The surface that the binder came to cover on its target, a putative ester cyclase from Rhodobacterales, was a stretch of β-sheet with neighboring loops and a helical segment near the C-terminus. It presented a mixture of hydrophobic, polar and charged side chains. The binder was a 67-residue miniprotein with two helices joined by a short loop.

Target sequence: MSKRHLVERWFTAIWENNNAAVLAELLHPSVRESNTLDGMPNPHDDFPVLVEAVHRLIGRFSVDILHHMEDGDWTSTFFVLRSDVHGSEQNVSADGIVMMRFIDNQIAELRSRFDAFTFFEQLGQLPEEAMPACLAGQRLTWA

Starting binder sequence: SDDEFEHFERIARAVLAQYEDLIEFALSEGHPRLAANVRLSAAIKYEKITRMYRRRRERRRRRRRRS

Computed backbone of the complex, before any changes:
Amino acid sequence: MSKRHLVERWFTAIWENNNAAVLAELLHPSVRESNTLDGMPNPHDDFPVLVEAVHRLIGRFSVDILHHMEDGDWTSTFFVLRSDVHGSEQNVSADGIVMMRFIDNQIAELRSRFDAFTFFEQLGQLPEEAMPACLAGQRLTWA
Amino acid sequence: SDDEFEHFERIARAVLAQYEDLIEFALSEGHPRLAANVRLSAAIKYEKITRMYRRRRERRRRRRRRS
């Protein structure tokens, strides 16, 4: 199975389909993740929790791969998460980049950046124009 | 407005620094093609935040002229 196929299966099975049973097949026992909320202590247990939280926030979503590169045991995949917000017409679209290292067709390492600020801003959980305000030097405060 | 530009530069650098760590990791592992893909993602993010900053500045300038 190609690395491209493994990455597609990661996004489809684990994320889009919320099928945690596939994790044992896709993740190497030594798997490490270092960028989600300052890193996941236990990716086998922590990814299902995160995926469930995303589904509770936005319902059904898809992940589109825009650019995928491979070199040796590593991939880098530029993707966009797009939602059909559950029970609403609101669309969420946030991009990310993930690097994965493979051992024996299993993911052994993940390093990533995801545009969580855009994601939560689009969900209305941040003040209006929060990113532009921060860029202009305003400090966000809770009322 | 010089103060506003300085704040933009600080925040923009902080956002891009997260991508730079990943780029440097990819390069240190000998994967310049993978690093190039991360640079593409970073460039798209930088353009997005630059547009947000410019749009906000124009709206504030228009409000000041009207008042």

All structures and binding outcomes described here were predicted from models of the complex, not measured. Each trial made one or more replacements in the parent sequence, meaning the best binder design up to that point, and was compared with it. At the outset, the model could not place the binder on the target with any certainty.

## Trial 1: positions 29, 45 and 52

Glutamate 29 was changed to tryptophan, lysine 45 to serine and methionine 52 to tyrosine. By the model, the variant was less likely to bind. The replacements removed a charge from each helix and added aromatic bulk. Neither design had a reliable placement, so no contact could account for the decline, and the starting sequence remained the parent.

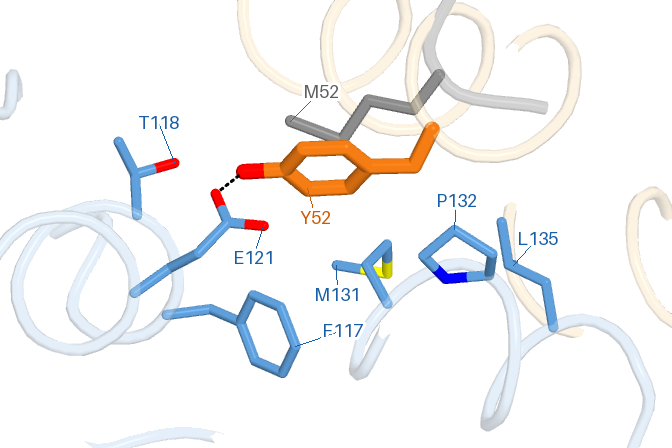
Methionine 52 to tyrosine near target Met131, Pro132 and Leu135, with the old side chain gray, the new one orange and target residues blue. In every panel, a dashed line is a polar contact in that particular model; the description keeps to bonds found in a majority of the models.

## Trial 2: positions 18, 25 and 53

The next replacements were glutamine 18 to glutamate, phenylalanine 25 to tyrosine and tyrosine 53 to phenylalanine. The predicted likelihood of binding was about the same. All three roughly preserved side-chain shape, adding a charge and a hydroxyl to the first helix and removing a hydroxyl from the second. The binder's position stayed uncertain, and none was kept.

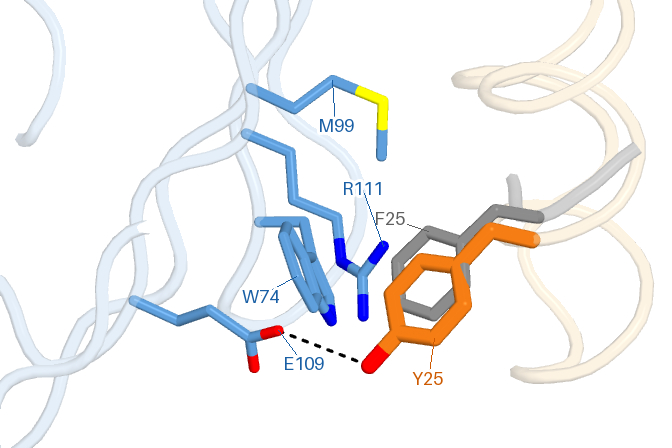
Phenylalanine 25 to tyrosine, with target Trp74, Met99, Glu109 and Arg111.

## Trial 3: positions 31 and 56

Histidine 31 to phenylalanine, in the loop, was combined with arginine 56 to glutamate, in the second helix. The model found binding neither more nor less likely. A more hydrophobic ring and a reversed charge still gave no dependable complex, and the parent sequence was retained.

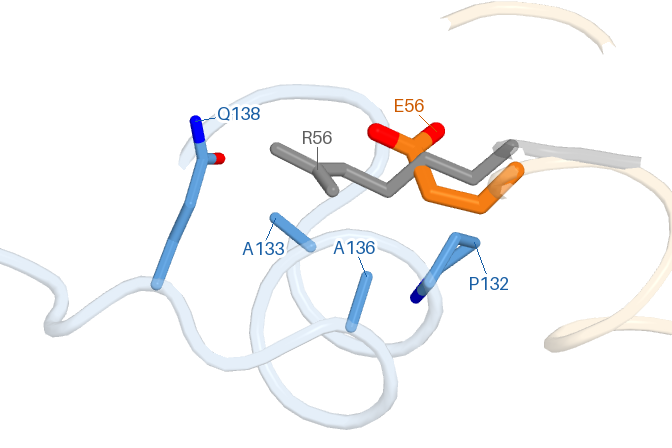
Arginine 56 to glutamate, with target Pro132, Ala133, Ala136 and Gln138.

## Trial 4: position 26

Changing alanine 26 to lysine made the binder less likely to bind in the model. A long, charged side chain had replaced a methyl group in the first helix, but without a trustworthy complex the cause could not be identified. Alanine was kept.

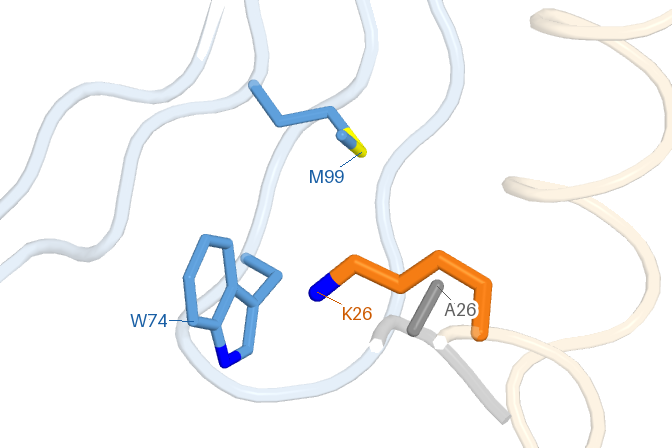
Alanine 26 to lysine, with target Trp74 and Met99.

## Trial 5: positions 22, 31 and 53

This trial combined leucine 22 to tryptophan, histidine 31 to tryptophan and tyrosine 53 to valine. Binding was predicted to be less likely. Large rings entered the first helix and loop, while the second helix received a β-branched residue, a type that helices tend to disfavor. With the placement unresolved, none could be singled out, and all were discarded.

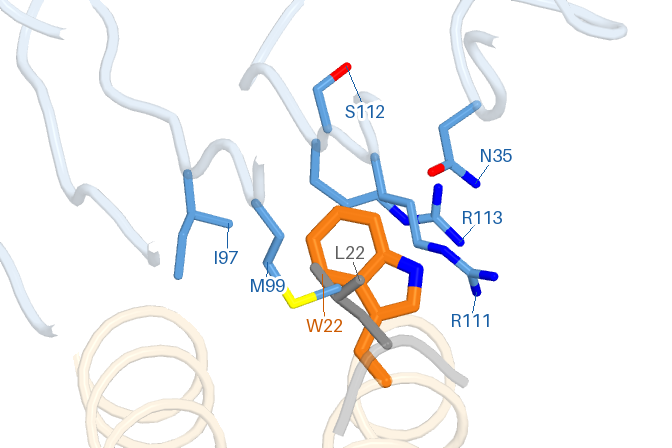
Leucine 22 to tryptophan, with target Ile97, Met99, Arg111 and Arg113.

## Trial 6: position 33

Arginine 33, at the start of the second helix, was changed to tyrosine. The model rated this variant less likely to bind than the parent sequence. Exchanging a flexible cation for an aromatic ring produced no credible interface from which to infer a reason, and arginine stayed.

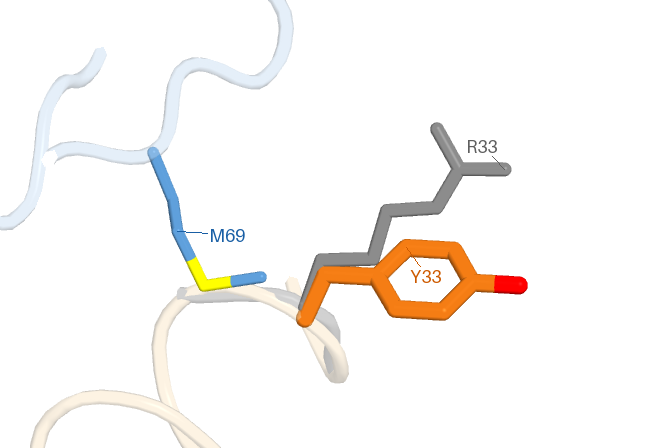
Arginine 33 to tyrosine, beside target Met69.

## Trial 7: position 59

Arginine 59 to lysine left the modeled likelihood of binding essentially unchanged. This conservative replacement preserved a positive charge late in the second helix. The binder still lacked a well-defined position, and the starting sequence continued as parent.

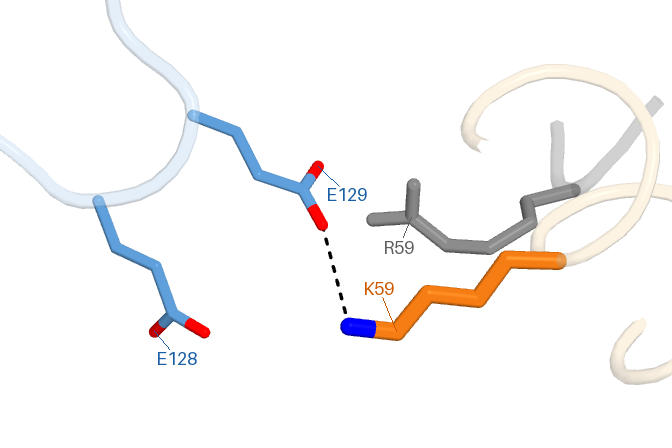
Arginine 59 to lysine, with target Glu128 and Glu129.

## Trial 8: positions 18, 40 and 49

Glutamine 18 was changed to proline, leucine 40 to phenylalanine and isoleucine 49 to methionine. By the model, this variant was far more likely to bind, and it became the parent sequence.

For the first time, the complex was well defined. In the first helix, Pro18 rested against target Arg113 and formed a backbone hydrogen bond with it. In the second, Phe40 lay against target His67 and Phe78 on the sheet, while Met49 reached target Leu135 in the helical segment.

Each had a plausible role. Proline restricts the backbone and can bend a helix, phenylalanine offers a flat face to other rings, and methionine adapts readily to a hydrophobic neighbor. Because they arrived together, their individual contributions were unknown.

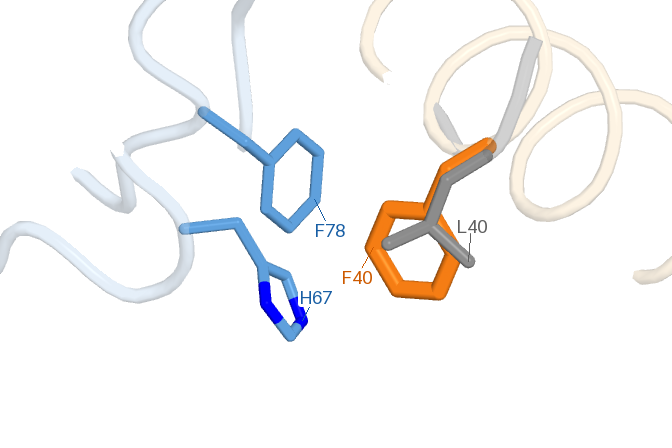
Leucine 40 to phenylalanine, with target His67 and Phe78.

## Trial 9: position 49

Methionine 49 was next changed to tryptophan, and the variant was about as likely to bind, by the model. The larger side chain kept the contact with target Leu135 and also reached target Met131. Elsewhere, binder Tyr19 and Val38 gained contact with target Ile97 as binder Ser41 lost it, and the salt bridge to target Asp95 passed from binder Lys48 to Lys45. The site apparently accepted either hydrophobic residue, with no net benefit from extra bulk. Methionine was retained.

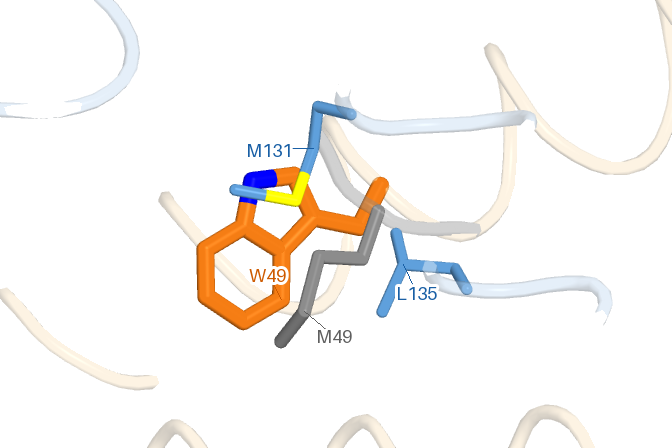
Methionine 49 to tryptophan, with target Met131 and Leu135.

## Trial 10: positions 25, 34 and 40

Three replacements were made: phenylalanine 25 to leucine, leucine 34 to asparagine and phenylalanine 40 to tyrosine. The modeled likelihood of binding fell.

Binder Phe25 had touched target Trp74, Met99 and Arg111, and leucine no longer reached Met99. Binder Leu34 had nestled among target Met69, Glu70, Asp71, Trp74, Thr75, Ser76 and Met99. Asparagine formed hydrogen bonds with Asp71, Trp74 and Ser76 but gave up much of that packing, including both methionines. Binder Tyr40 kept target Phe78 and lost His67.

The new hydrogen bonds may have failed to repay the lost hydrophobic contact, since polar groups must shed water to enter an interface. The parent sequence stood.

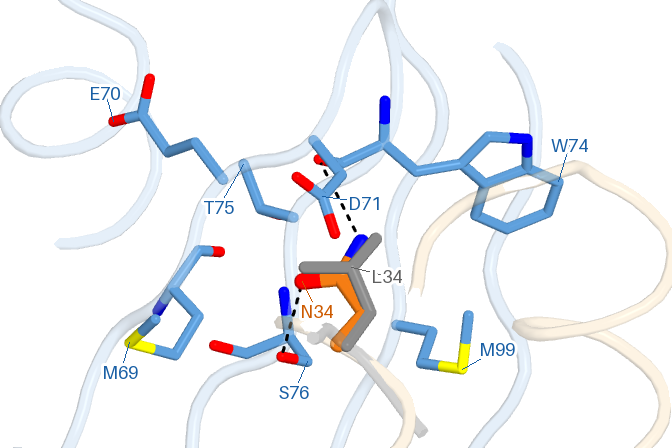
Leucine 34 to asparagine, with target Met69, Asp71, Trp74, Ser76 and Met99.

## Trial 11: positions 18, 38 and 48

Proline 18 to tryptophan was tried with valine 38 to phenylalanine and lysine 48 to tyrosine. The model judged the result far less likely to bind and could no longer place it reliably.

In the parent, binder Pro18 had engaged target Arg113, Val38 had grazed target Ile97 and Met99, and Lys48 had formed salt bridges with target Asp95 and Asp115. Tyrosine could not supply that charge, phenylalanine may have crowded the sheet, and removing proline may have reshaped the first helix. Any of these could have contributed, and all three replacements were dropped.

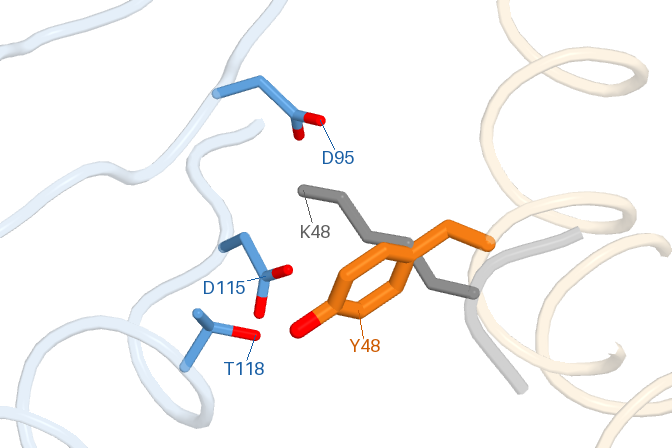
Lysine 48 to tyrosine, with target Asp95, Asp115 and Thr118.

## Trial 12: positions 19, 22 and 37

Tyrosine 19 was changed to phenylalanine, leucine 22 to methionine and asparagine 37 to aspartate. Together they made binding less likely, according to the model.

Binder residue 19 moved from target Arg113 to Ile97. Residue 22 kept target Met99 but exchanged Arg111 for Ile97, and binder Pro18 lost its hydrogen bond to target Arg113. Binder Asn37 had hydrogen-bonded to the backbone of target His67 and Ser76 and to the Ser76 side chain. Aspartate still bonded to those residues, but not to their backbone, plausibly because it lacks asparagine's side-chain hydrogen donor. Either the retreat from the arginines or the lost backbone bonds might have explained the decline. The variant was set aside.

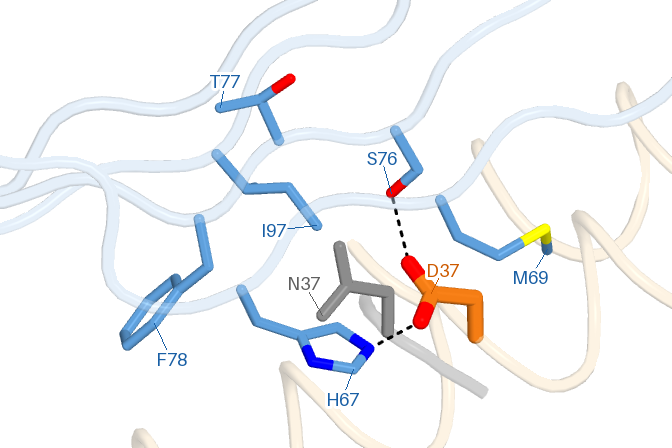
Asparagine 37 to aspartate, with target His67, Met69 and Ser76.

## Trial 13: positions 4 and 45

Glutamate 4 to methionine and lysine 45 to asparagine made little difference to how likely the model considered binding. Near the binder's N-terminus, Met4 settled against target Ala136, which glutamate had only brushed. Binder Asn45 gave up lysine's salt bridge with target Asp115 and hydrogen-bonded to target Asp95 instead. These changes may have been individually minor or may have offset one another. Neither was carried forward.

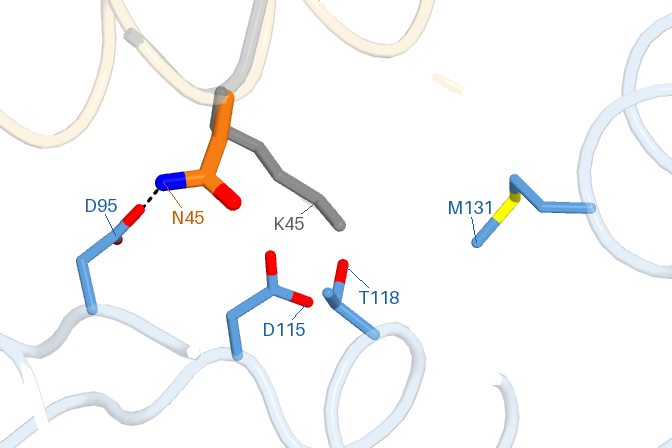
Lysine 45 to asparagine, with target Asp95 and Asp115.

## Trial 14: position 22

Leucine 22 was changed to isoleucine alone. The variant was far less likely to bind, by the model.

Leucine had lain against target Met99 and Arg111, whereas isoleucine touched Met99 and Arg113. The disturbance extended to the second helix, where binder Arg33 and Asn37 lost hydrogen bonds to the backbone of target Glu70 and His67, respectively. The two isomers are similarly hydrophobic, so shape was the probable cause: branching next to the backbone may have altered how the binder sat on the sheet. Tryptophan and methionine here had also appeared in poorer variants, though alongside other replacements. Leucine was kept.

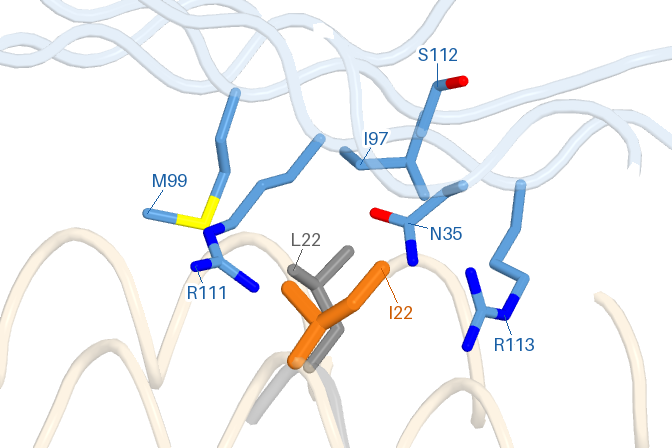
Leucine 22 to isoleucine, with target Met99, Arg111 and Arg113.

## Trial 15: position 56

With arginine 56 changed to tyrosine, the model found the binder more likely to bind.

Arginine had touched target Pro132 and Ala133 and hydrogen-bonded to target Gln138. Tyrosine preserved these interactions and extended its contact to target Glu129 and Ala136. Nearby, binder Tyr53 came against target Leu135 and Ala136, while farther away binder Leu22 gained target Arg113. A ring with a polar tip probably suited this largely nonpolar helical patch, covering it while still reaching the glutamine. The variant became the parent sequence.

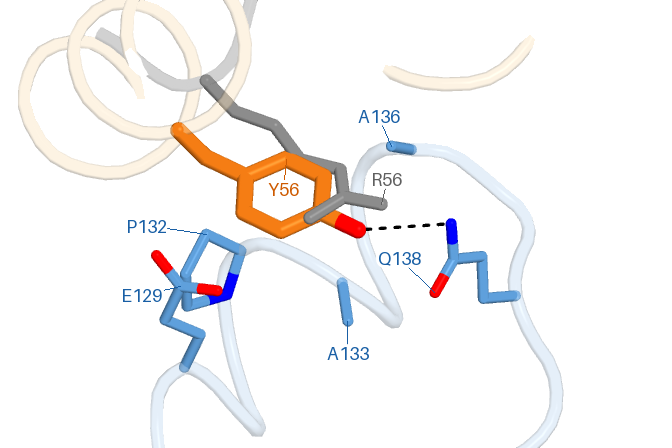
Arginine 56 to tyrosine, with target Glu129, Pro132, Ala133, Ala136 and Gln138.

## Trial 16: positions 25 and 34

Phenylalanine 25 to isoleucine was paired with leucine 34 to tryptophan. Binding became far less likely in the model, and the complex lost its defined arrangement.

Both original side chains had touched target Trp74 and Met99. Isoleucine removed an aromatic face from this cluster, while tryptophan may have been too large for the space around target Ser76. The two effects could not be separated, and the parent sequence was unchanged.

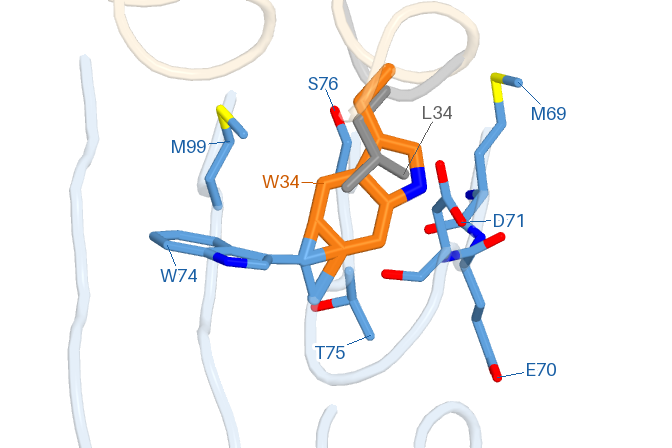
Leucine 34 to tryptophan, with target Met69, Asp71, Trp74, Ser76 and Met99.

## Trial 17: positions 31 and 34

Histidine 31 was changed to alanine and leucine 34 to valine. By the model, the variant was more likely to bind.

Binder His31 had touched target Asp71 and Trp74 and hydrogen-bonded to Asp71. Alanine retained only the packing against Asp71. Binder Val34 lost leucine's contact with target Met69 but kept Glu70, Trp74, Thr75, Ser76 and Met99. Its backbone still bonded to Ser76 and now, like that of binder Arg33, also bonded to Asp71. Binder Glu29 gained packing and a hydrogen bond with target Trp74, although Arg33 lost its bond to target Glu70.

Smaller side chains may have let the binder's loop and adjoining helix settle closer to the target. Valine, unlike the earlier asparagine, also kept position 34 hydrophobic. Neither replacement was tested alone, and both were kept.

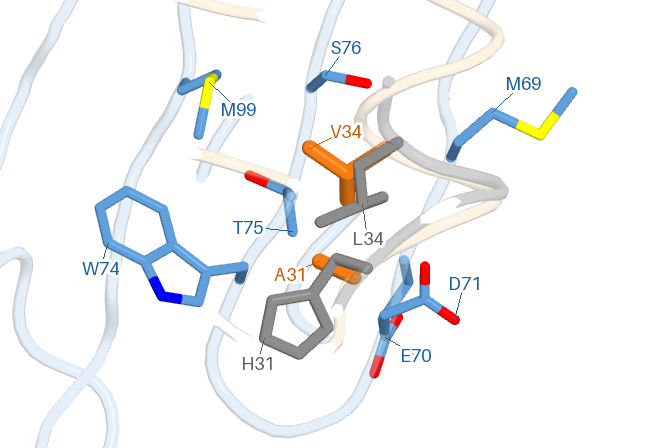
Leucine 34 to valine and histidine 31 to alanine, with target Asp71, Trp74, Ser76 and Met99.

## The final design

The best design overall came from trial 17 and carried six replacements: glutamine 18 to proline, histidine 31 to alanine, leucine 34 to valine, leucine 40 to phenylalanine, isoleucine 49 to methionine and arginine 56 to tyrosine. By the model, it was far more likely to bind than the starting sequence, and its interface was predicted with confidence.

Final binder sequence: SDDEFEHFERIARAVLAPYEDLIEFALSEGAPRVAANVRFSAAIKYEKMTRMYRRYRERRRRRRRRS

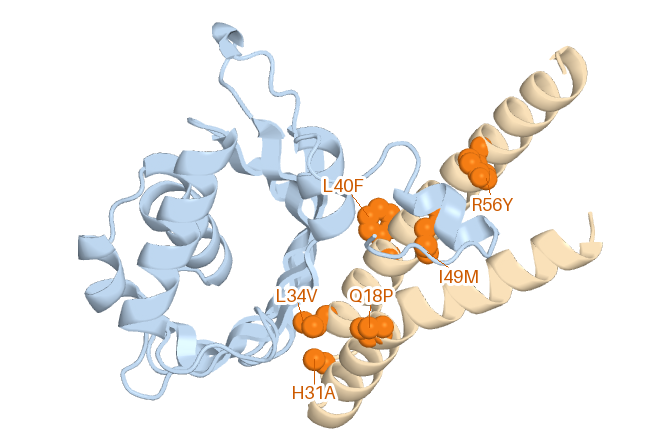
The final complex, with the target pale blue, the binder pale orange and side chains that differ from the start shown as orange spheres.

## What the predictions favored

On the sheet, the predictions favored closely fitted hydrophobic side chains. Binder Leu22 and Phe25 covered target Met99 and Arg111, Pro18 met target Arg113, and Phe40 met target His67 and Phe78. Near target Asp71 and Trp74, the preferred combination was small and nonpolar, with alanine at binder position 31 and valine at 34. Binder Asn37 supplied an amide for bonding to the target backbone.

The target's helical segment accommodated larger residues. Binder Phe8, Ile11, Met49 and Tyr53 gathered around target Leu135, and binder Tyr56 covered target Pro132, Ala133 and Ala136 while bonding to Gln138. Positive charges complemented the acidic residues, with binder Lys45 and Lys48 pairing with target Asp115 and Asp95, and binder Arg59 and Arg63 with target Glu129. The value of these salt bridges was not established individually.

The clearest replacement to avoid was isoleucine at binder position 22. With less certainty, because they were tested in combination, the predictions also disfavored aliphatic residues at 25, asparagine or tryptophan at 34, aspartate at 37, tyrosine at 40, and aromatic residues introduced together at 18, 38 and 48.